Biochemist: The target is a tetratricopeptide repeat protein from Methanobrevibacter: MGLLDKVFNKKSDEKTKREVKDGFDKNEANEIFDILDKQDTKEAKKLSKNMQKEVDLTKEVSNLLKQAKKTNSIELYEKVLVIQPENAEAYEGLANIYKNNNDTDNEIKVLKLAVQKIDGNNKIKNKLMQRLKEIN

The starting antibody Fv, numbered sequentially along each of its heavy (HC) and light (LC) chains, is: VH: EVQLVESGGGLVQPDGSLRLSCAVSGYSISSFPSWNWIRQTPGKGLEWVASVYSYGGEEYNPSVKGRITISRDGSKNTFYLQMNSLRAEDTAVYYCAKGGEKSYGGEFDVWGQGTLVTVSS VL: DIQLTQSPSSLSASVGDRVTITCRASKSLIFLYTNELNWYQQKPGRAPKLLIYAASKLQSGVPSRFSGSGSGTHFTLTISSLQPEDFATYYCQQADSSPYTFGQGTKVEIK

Modelled complex:
Amino acid sequence: MGLLDKVFNKKSDEKTKREVKDGFDKNEANEIFDILDKQDTKEAKKLSKNMQKEVDLTKEVSNLLKQAKKTNSIELYEKVLVIQPENAEAYEGLANIYKNNNDTDNEIKVLKLAVQKIDGNNKIKNKLMQRLKEIN
Amino acid sequence: EVQLVESGGGLVQPDGSLRLSCAVSGYSISSFPSWNWIRQTPGKGLEWVASVYSYGGEEYNPSVKGRITISRDGSKNTFYLQMNSLRAEDTAVYYCAKGGEKSYGGEFDVWGQGTLVTVSS
Amino acid sequence: DIQLTQSPSSLSASVGDRVTITCRASKSLIFLYTNELNWYQQKPGRAPKLLIYAASKLQSGVPSRFSGSGSGTHFTLTISSLQPEDFATYYCQQADSSPYTFGQGTKVEIK
Repeated sequence: MGLLDKVFNKKSDEKTKREVKDGFDKNEANEIFDILDKQDTKEAKKLSKNMQKEVDLTKEVSNLLKQAKKTNSIELYEKVLVIQPENAEAYEGLANIYKNNNDTDNEIKVLKLAVQKIDGNNKIKNKLMQRLKEIN
Repeated sequence: EVQLVESGGGLVQPDGSLRLSCAVSGYSISSFPSWNWIRQTPGKGLEWVASVYSYGGEEYNPSVKGRITISRDGSKNTFYLQMNSLRAEDTAVYYCAKGGEKSYGGEFDVWGQGTLVTVSS
Repeated sequence: DIQLTQSPSSLSASVGDRVTITCRASKSLIFLYTNELNWYQQKPGRAPKLLIYAASKLQSGVPSRFSGSGSGTHFTLTISSLQPEDFATYYCQQADSSPYTFGQGTKVEIK
């Protein structure tokens, strides 16, 4: 899918949020904003605002994840999941904290939720699913 | 449009065995996180019995553990409850139910109409 | 095991009445900012029907006169204007931890 297809494809807003999490290119984003700024239409202005919201959320999630890892904070990982319920790294972080605290009940709950909420064929999802099978 | 239909209920002698089936139509049993059995009696009300999950895990109410096994067959779009060593307290209407996808998967959003199991005394 | 206690065990009401049913859990049902408490309606001879999930979220196809509220250990189901088809037994159910348990039920009868 080309750059212009992403810019004008409204149906991909949810998919774009996840792709932005997994490796959004700052140069590509800047090119898209430049194209939208040159097009003075209501549709282009709306898309530019939606793109900026997604960039801001990706940045917030990245910062929360870095801080959660440094502080080993359940609360910060939970905040990530409020913003991105599909975030595989946050589930793995939570499951590890509960395991290290010998809180098997909450570890199992997090693993079950991860299997349900993480999209598609994800490497972290597969590790967490195997971990869930081994506890049972 | 999803439909669940129980079968296999009936009268059984104490210490006997019975297998209940839940045929699922309008949806693949491989597509959802859980498939469940719940039973109901006038004395105990609604009681969760067992669940099987898409990842292959099984959970059992401690009250039936060791006597009851849940299983599924994706090729027949059906899941089962094998009940052994049956007792009078196992007399109930047995429902099969689909686990939902909207919350954390613990709500039962589609139910069959139930099948009566009677253990003679 | 988590015990769910409903109040009242039964009530009589007229069409148009506001009805409130409570469910008390022996342990907090909050997990990841979500209350794992569900509400079901059951009519005689029929299977239960899901009304409310996650304490307050309305299941698809359920009339908006049904609402749920509460958090932690205390929950309510409210029917804002009782209709003839609402005379039934109502159950709460927790999905927080195995074994997953139900309340004893509240029967709503015509006055």

Structural biologist: All structures and binding changes here are computed, not measured.

Biochemist: What does LC Y to R at position 33 do?

Structural biologist: It is predicted to destabilize the complex greatly. The tyrosine lies against target E78 and V82. Arginine could in principle pair with that glutamate, yet no reliable binding arrangement emerges.

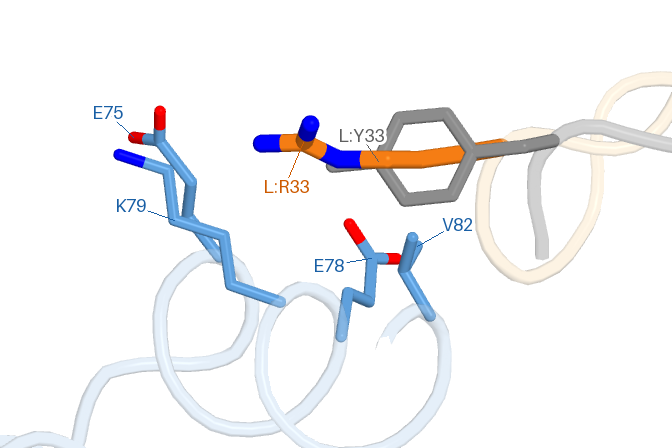
LC Y to R at position 33, old side chain gray and new orange, with target E78 and V82 in blue. These views use one predicted model apiece and draw its polar contacts as dashes; the description keeps to bonds found in a majority of the models.

Biochemist: And HC E to S at position 59, with LC F to Y at 31 and Y to M at 33?

Structural biologist: That is a much poorer predicted binder, with no dependable placement. Serine cannot keep HC E59's salt bridge to target K112, and the LC mutations alter rings touching target K109, V110, E78 and V82.

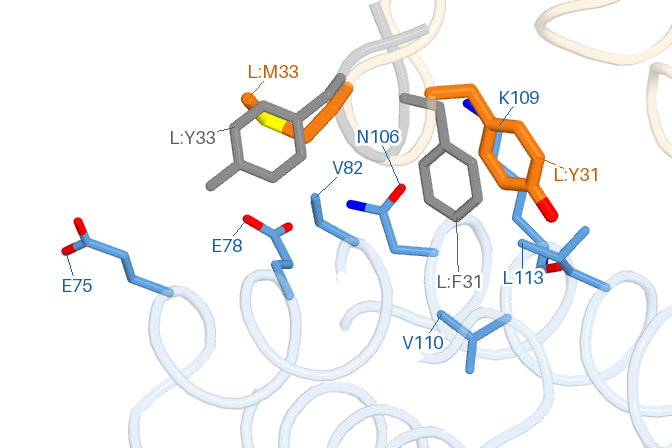
LC F to Y at 31 and Y to M at 33, overlaid on the baseline pose near target E78 and V110.

Biochemist: What about three phenylalanines: HC Y to F at position 104, LC L to F at 32 and LC Y to F at 100?

Structural biologist: They underperform badly in silico, leaving the geometry uncertain. LC Y100 loses the hydroxyl that can hydrogen-bond to target K112, while the other mutations change side chains resting on target L113, E78 and L81.

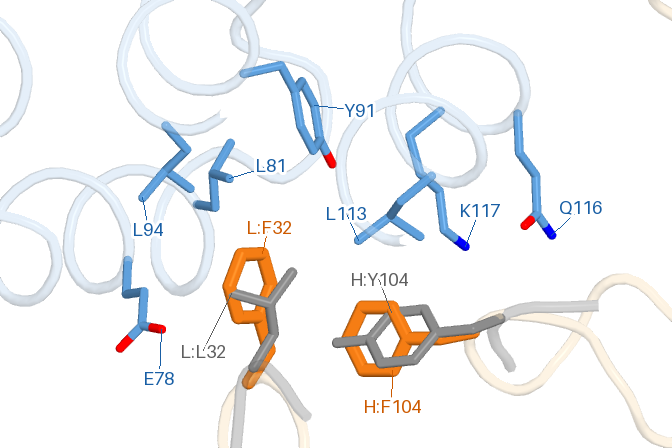
LC L to F at 32 and HC Y to F at 104, with target E78, L81 and L113.

Biochemist: HC Y to K at position 55?

Structural biologist: Strong destabilization is predicted. The ring covers target M129, L132 and K133. Lysine's placement is unresolved, but a flexible cation probably suits this greasy, lysine-flanked patch poorly.

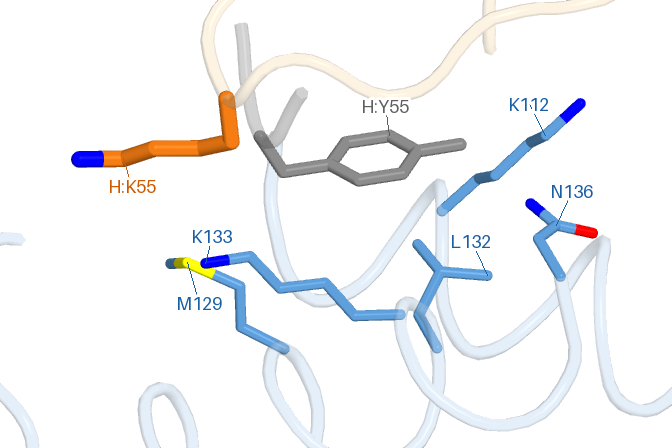
HC Y to K at 55, superposed on the baseline near target M129, L132 and K133.

Biochemist: Suppose that mutation joins HC S to V at position 103 and LC D to Y at 96?

Structural biologist: The combination underperforms the baseline in silico. Besides the ring, it gives up LC D96's salt bridge to target K109; HC S103 only grazes target Q116 and K117. The new contacts are unclear.

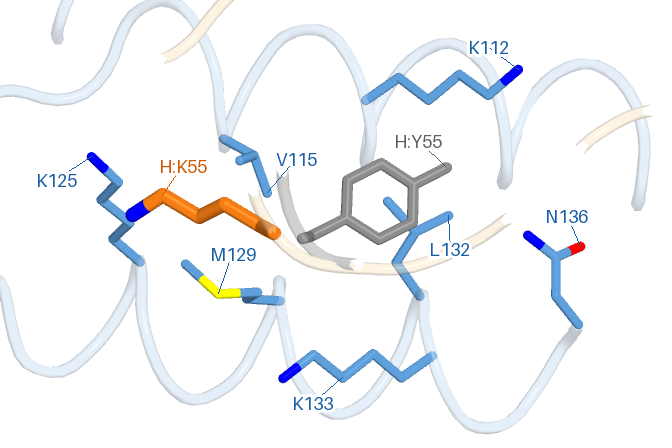
HC Y to K at 55, overlaid near target K112, M129 and L132.

Biochemist: How about HC E to D at position 59, HC Y to I at 104 and LC D to G at 96?

Structural biologist: Predicted binding is essentially unchanged, so the baseline stays. The shorter HC D59 loses the bridge to target K112, and LC G96 keeps only a backbone hydrogen bond to target K109. Gains may compensate: HC I104 touches target K109 as well as L113, LC E36 pairs with target K109, and LC F31 reaches target N106.

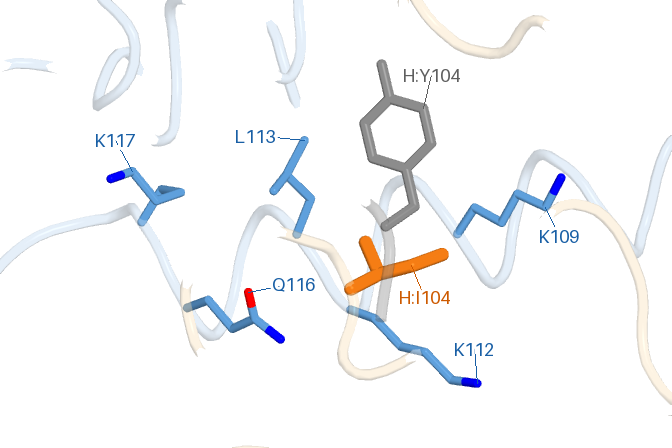
HC Y to I at 104, with target K109 and L113.

Biochemist: Within HC, E to N at position 59, Y to W at 104 and G to V at 105?

Structural biologist: This step yields a far poorer predicted binder that cannot be placed reliably. It removes the charge facing target K112 and adds bulk near target L113 and Q116; either could matter.

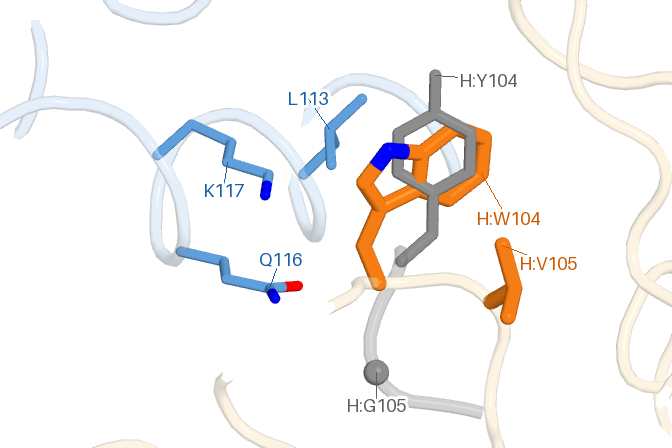
HC Y to W at 104 and G to V at 105, superposed near target L113 and Q116.

Biochemist: HC K to Q at position 102, plus LC F to Y at 31 and Y to I at 33?

Structural biologist: In silico, it underperforms severely. HC K102 merely brushes target K117, whereas both LC rings sit against target helices. Without a trustworthy structure, their effects remain unexplained.

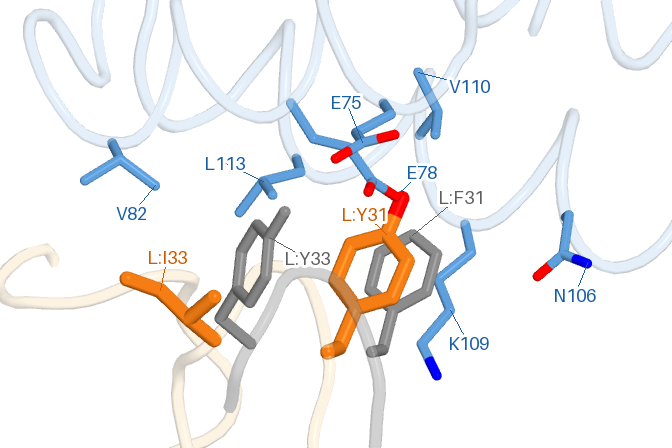
LC F to Y at 31 and Y to I at 33, with target E78, V82 and V110.

Biochemist: What does HC Y to Q at position 55 give?

Structural biologist: A much poorer predicted binder, with no settled orientation. Glutamine is neutral, which suggests that losing the ring against target M129 and L132 matters even without added charge.

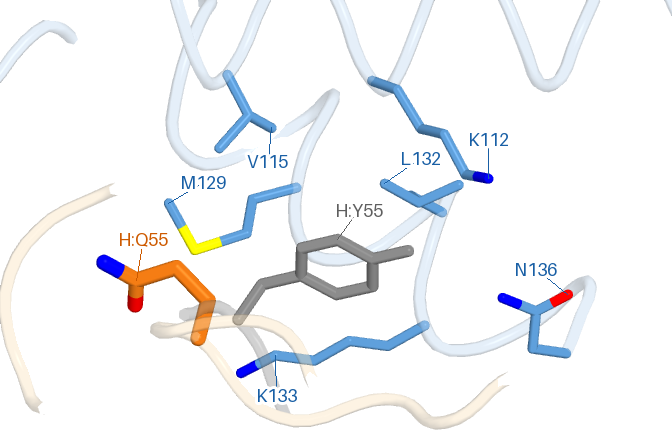
HC Y to Q at 55, overlaid near target M129 and L132.

Biochemist: And HC Y to K at position 55, HC E to F at 101 and LC D to Y at 96?

Structural biologist: Together they are predicted to destabilize the complex sharply. The ring and the bridge to target K109 both go. Whether HC E101's backbone hydrogen bond to target Q116 survives the substitution is unresolved.

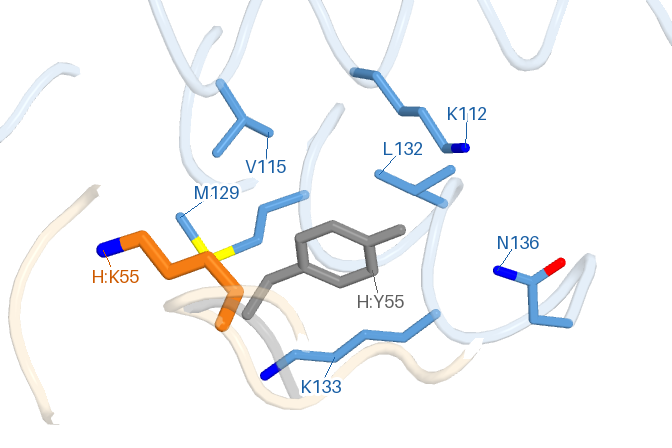
HC Y to K at 55, superposed near target L132 and K133.

Biochemist: HC G to E at position 105, alone?

Structural biologist: It is a poorer predicted binder. Glycine just skims target Q116, and glutamate's contacts are uncertain. Perhaps the loop needs glycine's smallness or flexibility.

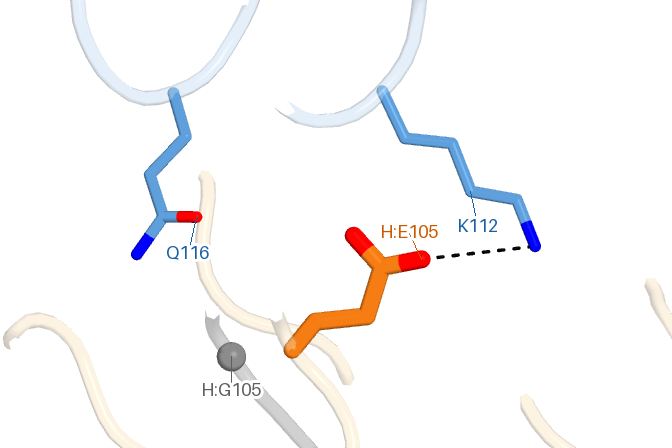
HC G to E at 105, with target K112 and Q116.

Biochemist: HC Y to T at position 55?

Structural biologist: That underperforms heavily in silico, without a convincing fit. Threonine is probably too short to span target M129, L132 and K133 as tyrosine does.

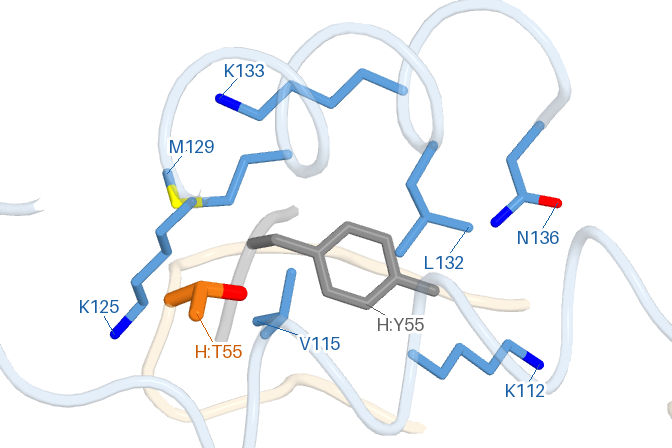
HC Y to T at 55, with target M129, L132 and K133.

Biochemist: What about HC Y to M at position 104?

Structural biologist: It is predicted to stabilize the complex, and becomes the baseline. Tyrosine rests on target L113; methionine keeps that contact and adds target K109. Its flexible, nonpolar chain may fit better along the leucine and the lysine's hydrocarbon stem. The gain comes despite LC K27 now approaching the like-charged target K109.

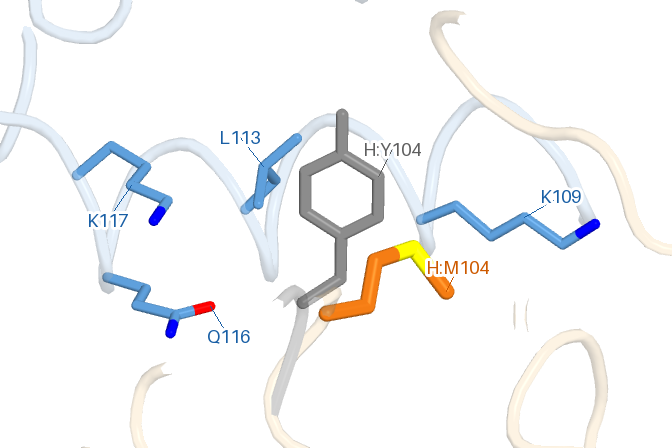
HC Y to M at 104, with target K109 and L113.

Biochemist: From there, HC Y to M at position 53, HC Y to L at 55 and LC Y to R at 100?

Structural biologist: The result is a far poorer predicted binder of uncertain geometry. In the baseline, HC Y53 and LC Y100 hydrogen-bond to target K112, and HC Y55 to target N136. All three rings disappear, and arginine might repel that lysine.

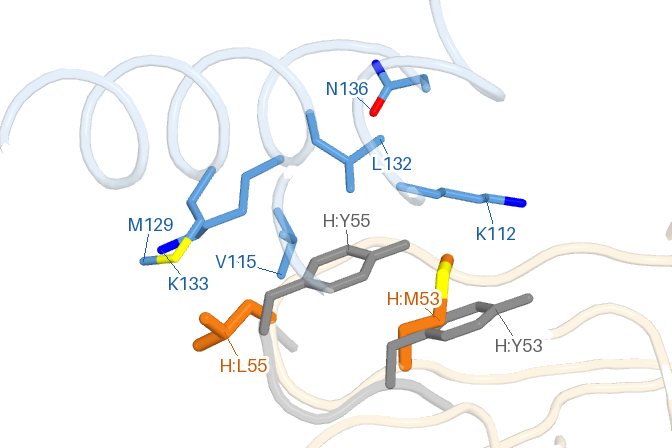
HC Y to L at 55 and Y to M at 53, with target K112, L132 and N136.

Biochemist: And HC E to K at position 107, with LC Y to R at 33 and D to I at 96?

Structural biologist: This step greatly outperforms the baseline in silico, and all three mutations carry forward. LC R33 gives up target V82 but lies against target E78 and forms a salt bridge with it. LC I96 trades the bridge to target K109 for a backbone hydrogen bond. HC 107 makes no lasting contact before or after.

Elsewhere, HC K102 gains contact with target K117 and a bridge to D119, HC Y55 reaches target K112, and LC K27 no longer crowds target K109. Hydrogen bonds from HC Y53 to target K112 and HC E101 to target Q116 vanish. Since the arginine alone underperforms in the starting design, context seems to matter, and no single mutation earns the credit.

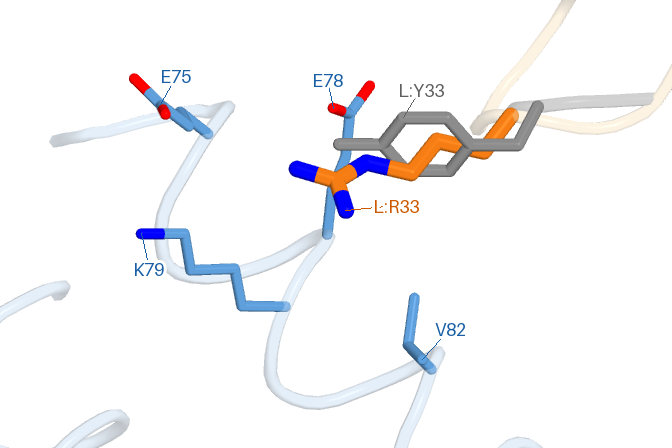
LC Y to R at 33, with target E78 and V82.

Biochemist: HC K to L at position 102, with LC L to T at 32 and R to K at 33?

Structural biologist: Major destabilization is predicted, with no clear pose. Leucine cannot bridge to target D119, threonine offers less nonpolar surface for target E78 and L94, and lysine may not reproduce arginine's pairing.

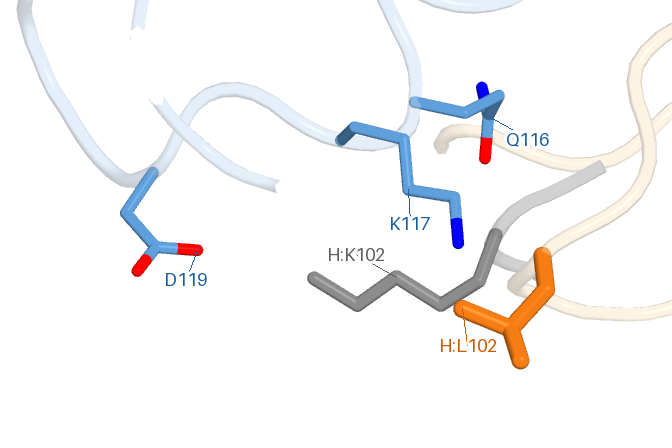
HC K to L at 102, overlaid near target Q116, K117 and D119.

Biochemist: HC P to H at position 33, HC Y to I at 55 and LC F to N at 31?

Structural biologist: It underperforms by a wide margin in silico. The proline touches target Q116, the tyrosine target K112, L132 and K133, and the phenylalanine target N106, K109 and V110. The replacements cannot be located confidently, but lost packing is plausible.

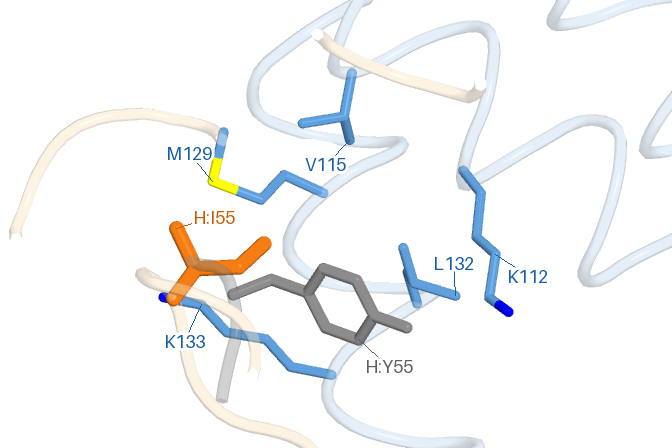
HC Y to I at 55, superposed near target K112, L132 and K133.

Biochemist: Which design comes out best overall?

Structural biologist: The one with HC Y to M at 104 and E to K at 107, plus LC Y to R at 33 and D to I at 96. It is a far better predicted binder than the start, with a confidently modelled interface: VH: EVQLVESGGGLVQPDGSLRLSCAVSGYSISSFPSWNWIRQTPGKGLEWVASVYSYGGEEYNPSVKGRITISRDGSKNTFYLQMNSLRAEDTAVYYCAKGGEKSMGGKFDVWGQGTLVTVSS VL: DIQLTQSPSSLSASVGDRVTITCRASKSLIFLRTNELNWYQQKPGRAPKLLIYAASKLQSGVPSRFSGSGSGTHFTLTISSLQPEDFATYYCQQAISSPYTFGQGTKVEIK

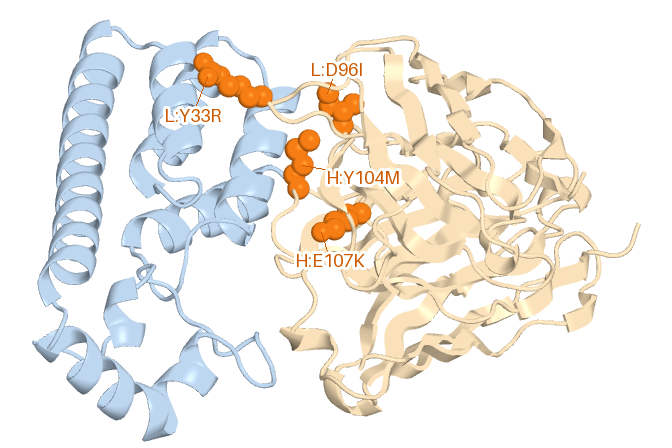
The final complex, target pale blue and binder pale orange, with mutated side chains as orange spheres.

Biochemist: So what does this target want from a binder?

Structural biologist: The predictions favor tyrosine at HC 55 against target L132 and K133, and flexible, nonpolar methionine at HC 104 against target K109, K112 and L113. Single mutations support both.

On evidence from combinations, they favor complementary charges: LC R33 with target E78, HC K102 with target D119, and HC E59 with target K112. Ring-shaped or nonpolar side chains at HC P33, HC Y53, LC F31 and LC L32 supply the surrounding packing, while LC 96 can hold target K109 through a backbone bond without being acidic.

They disfavor lysine, glutamine or threonine at HC 55, glutamate at HC 105, and arginine at LC 33 without its accompanying mutations.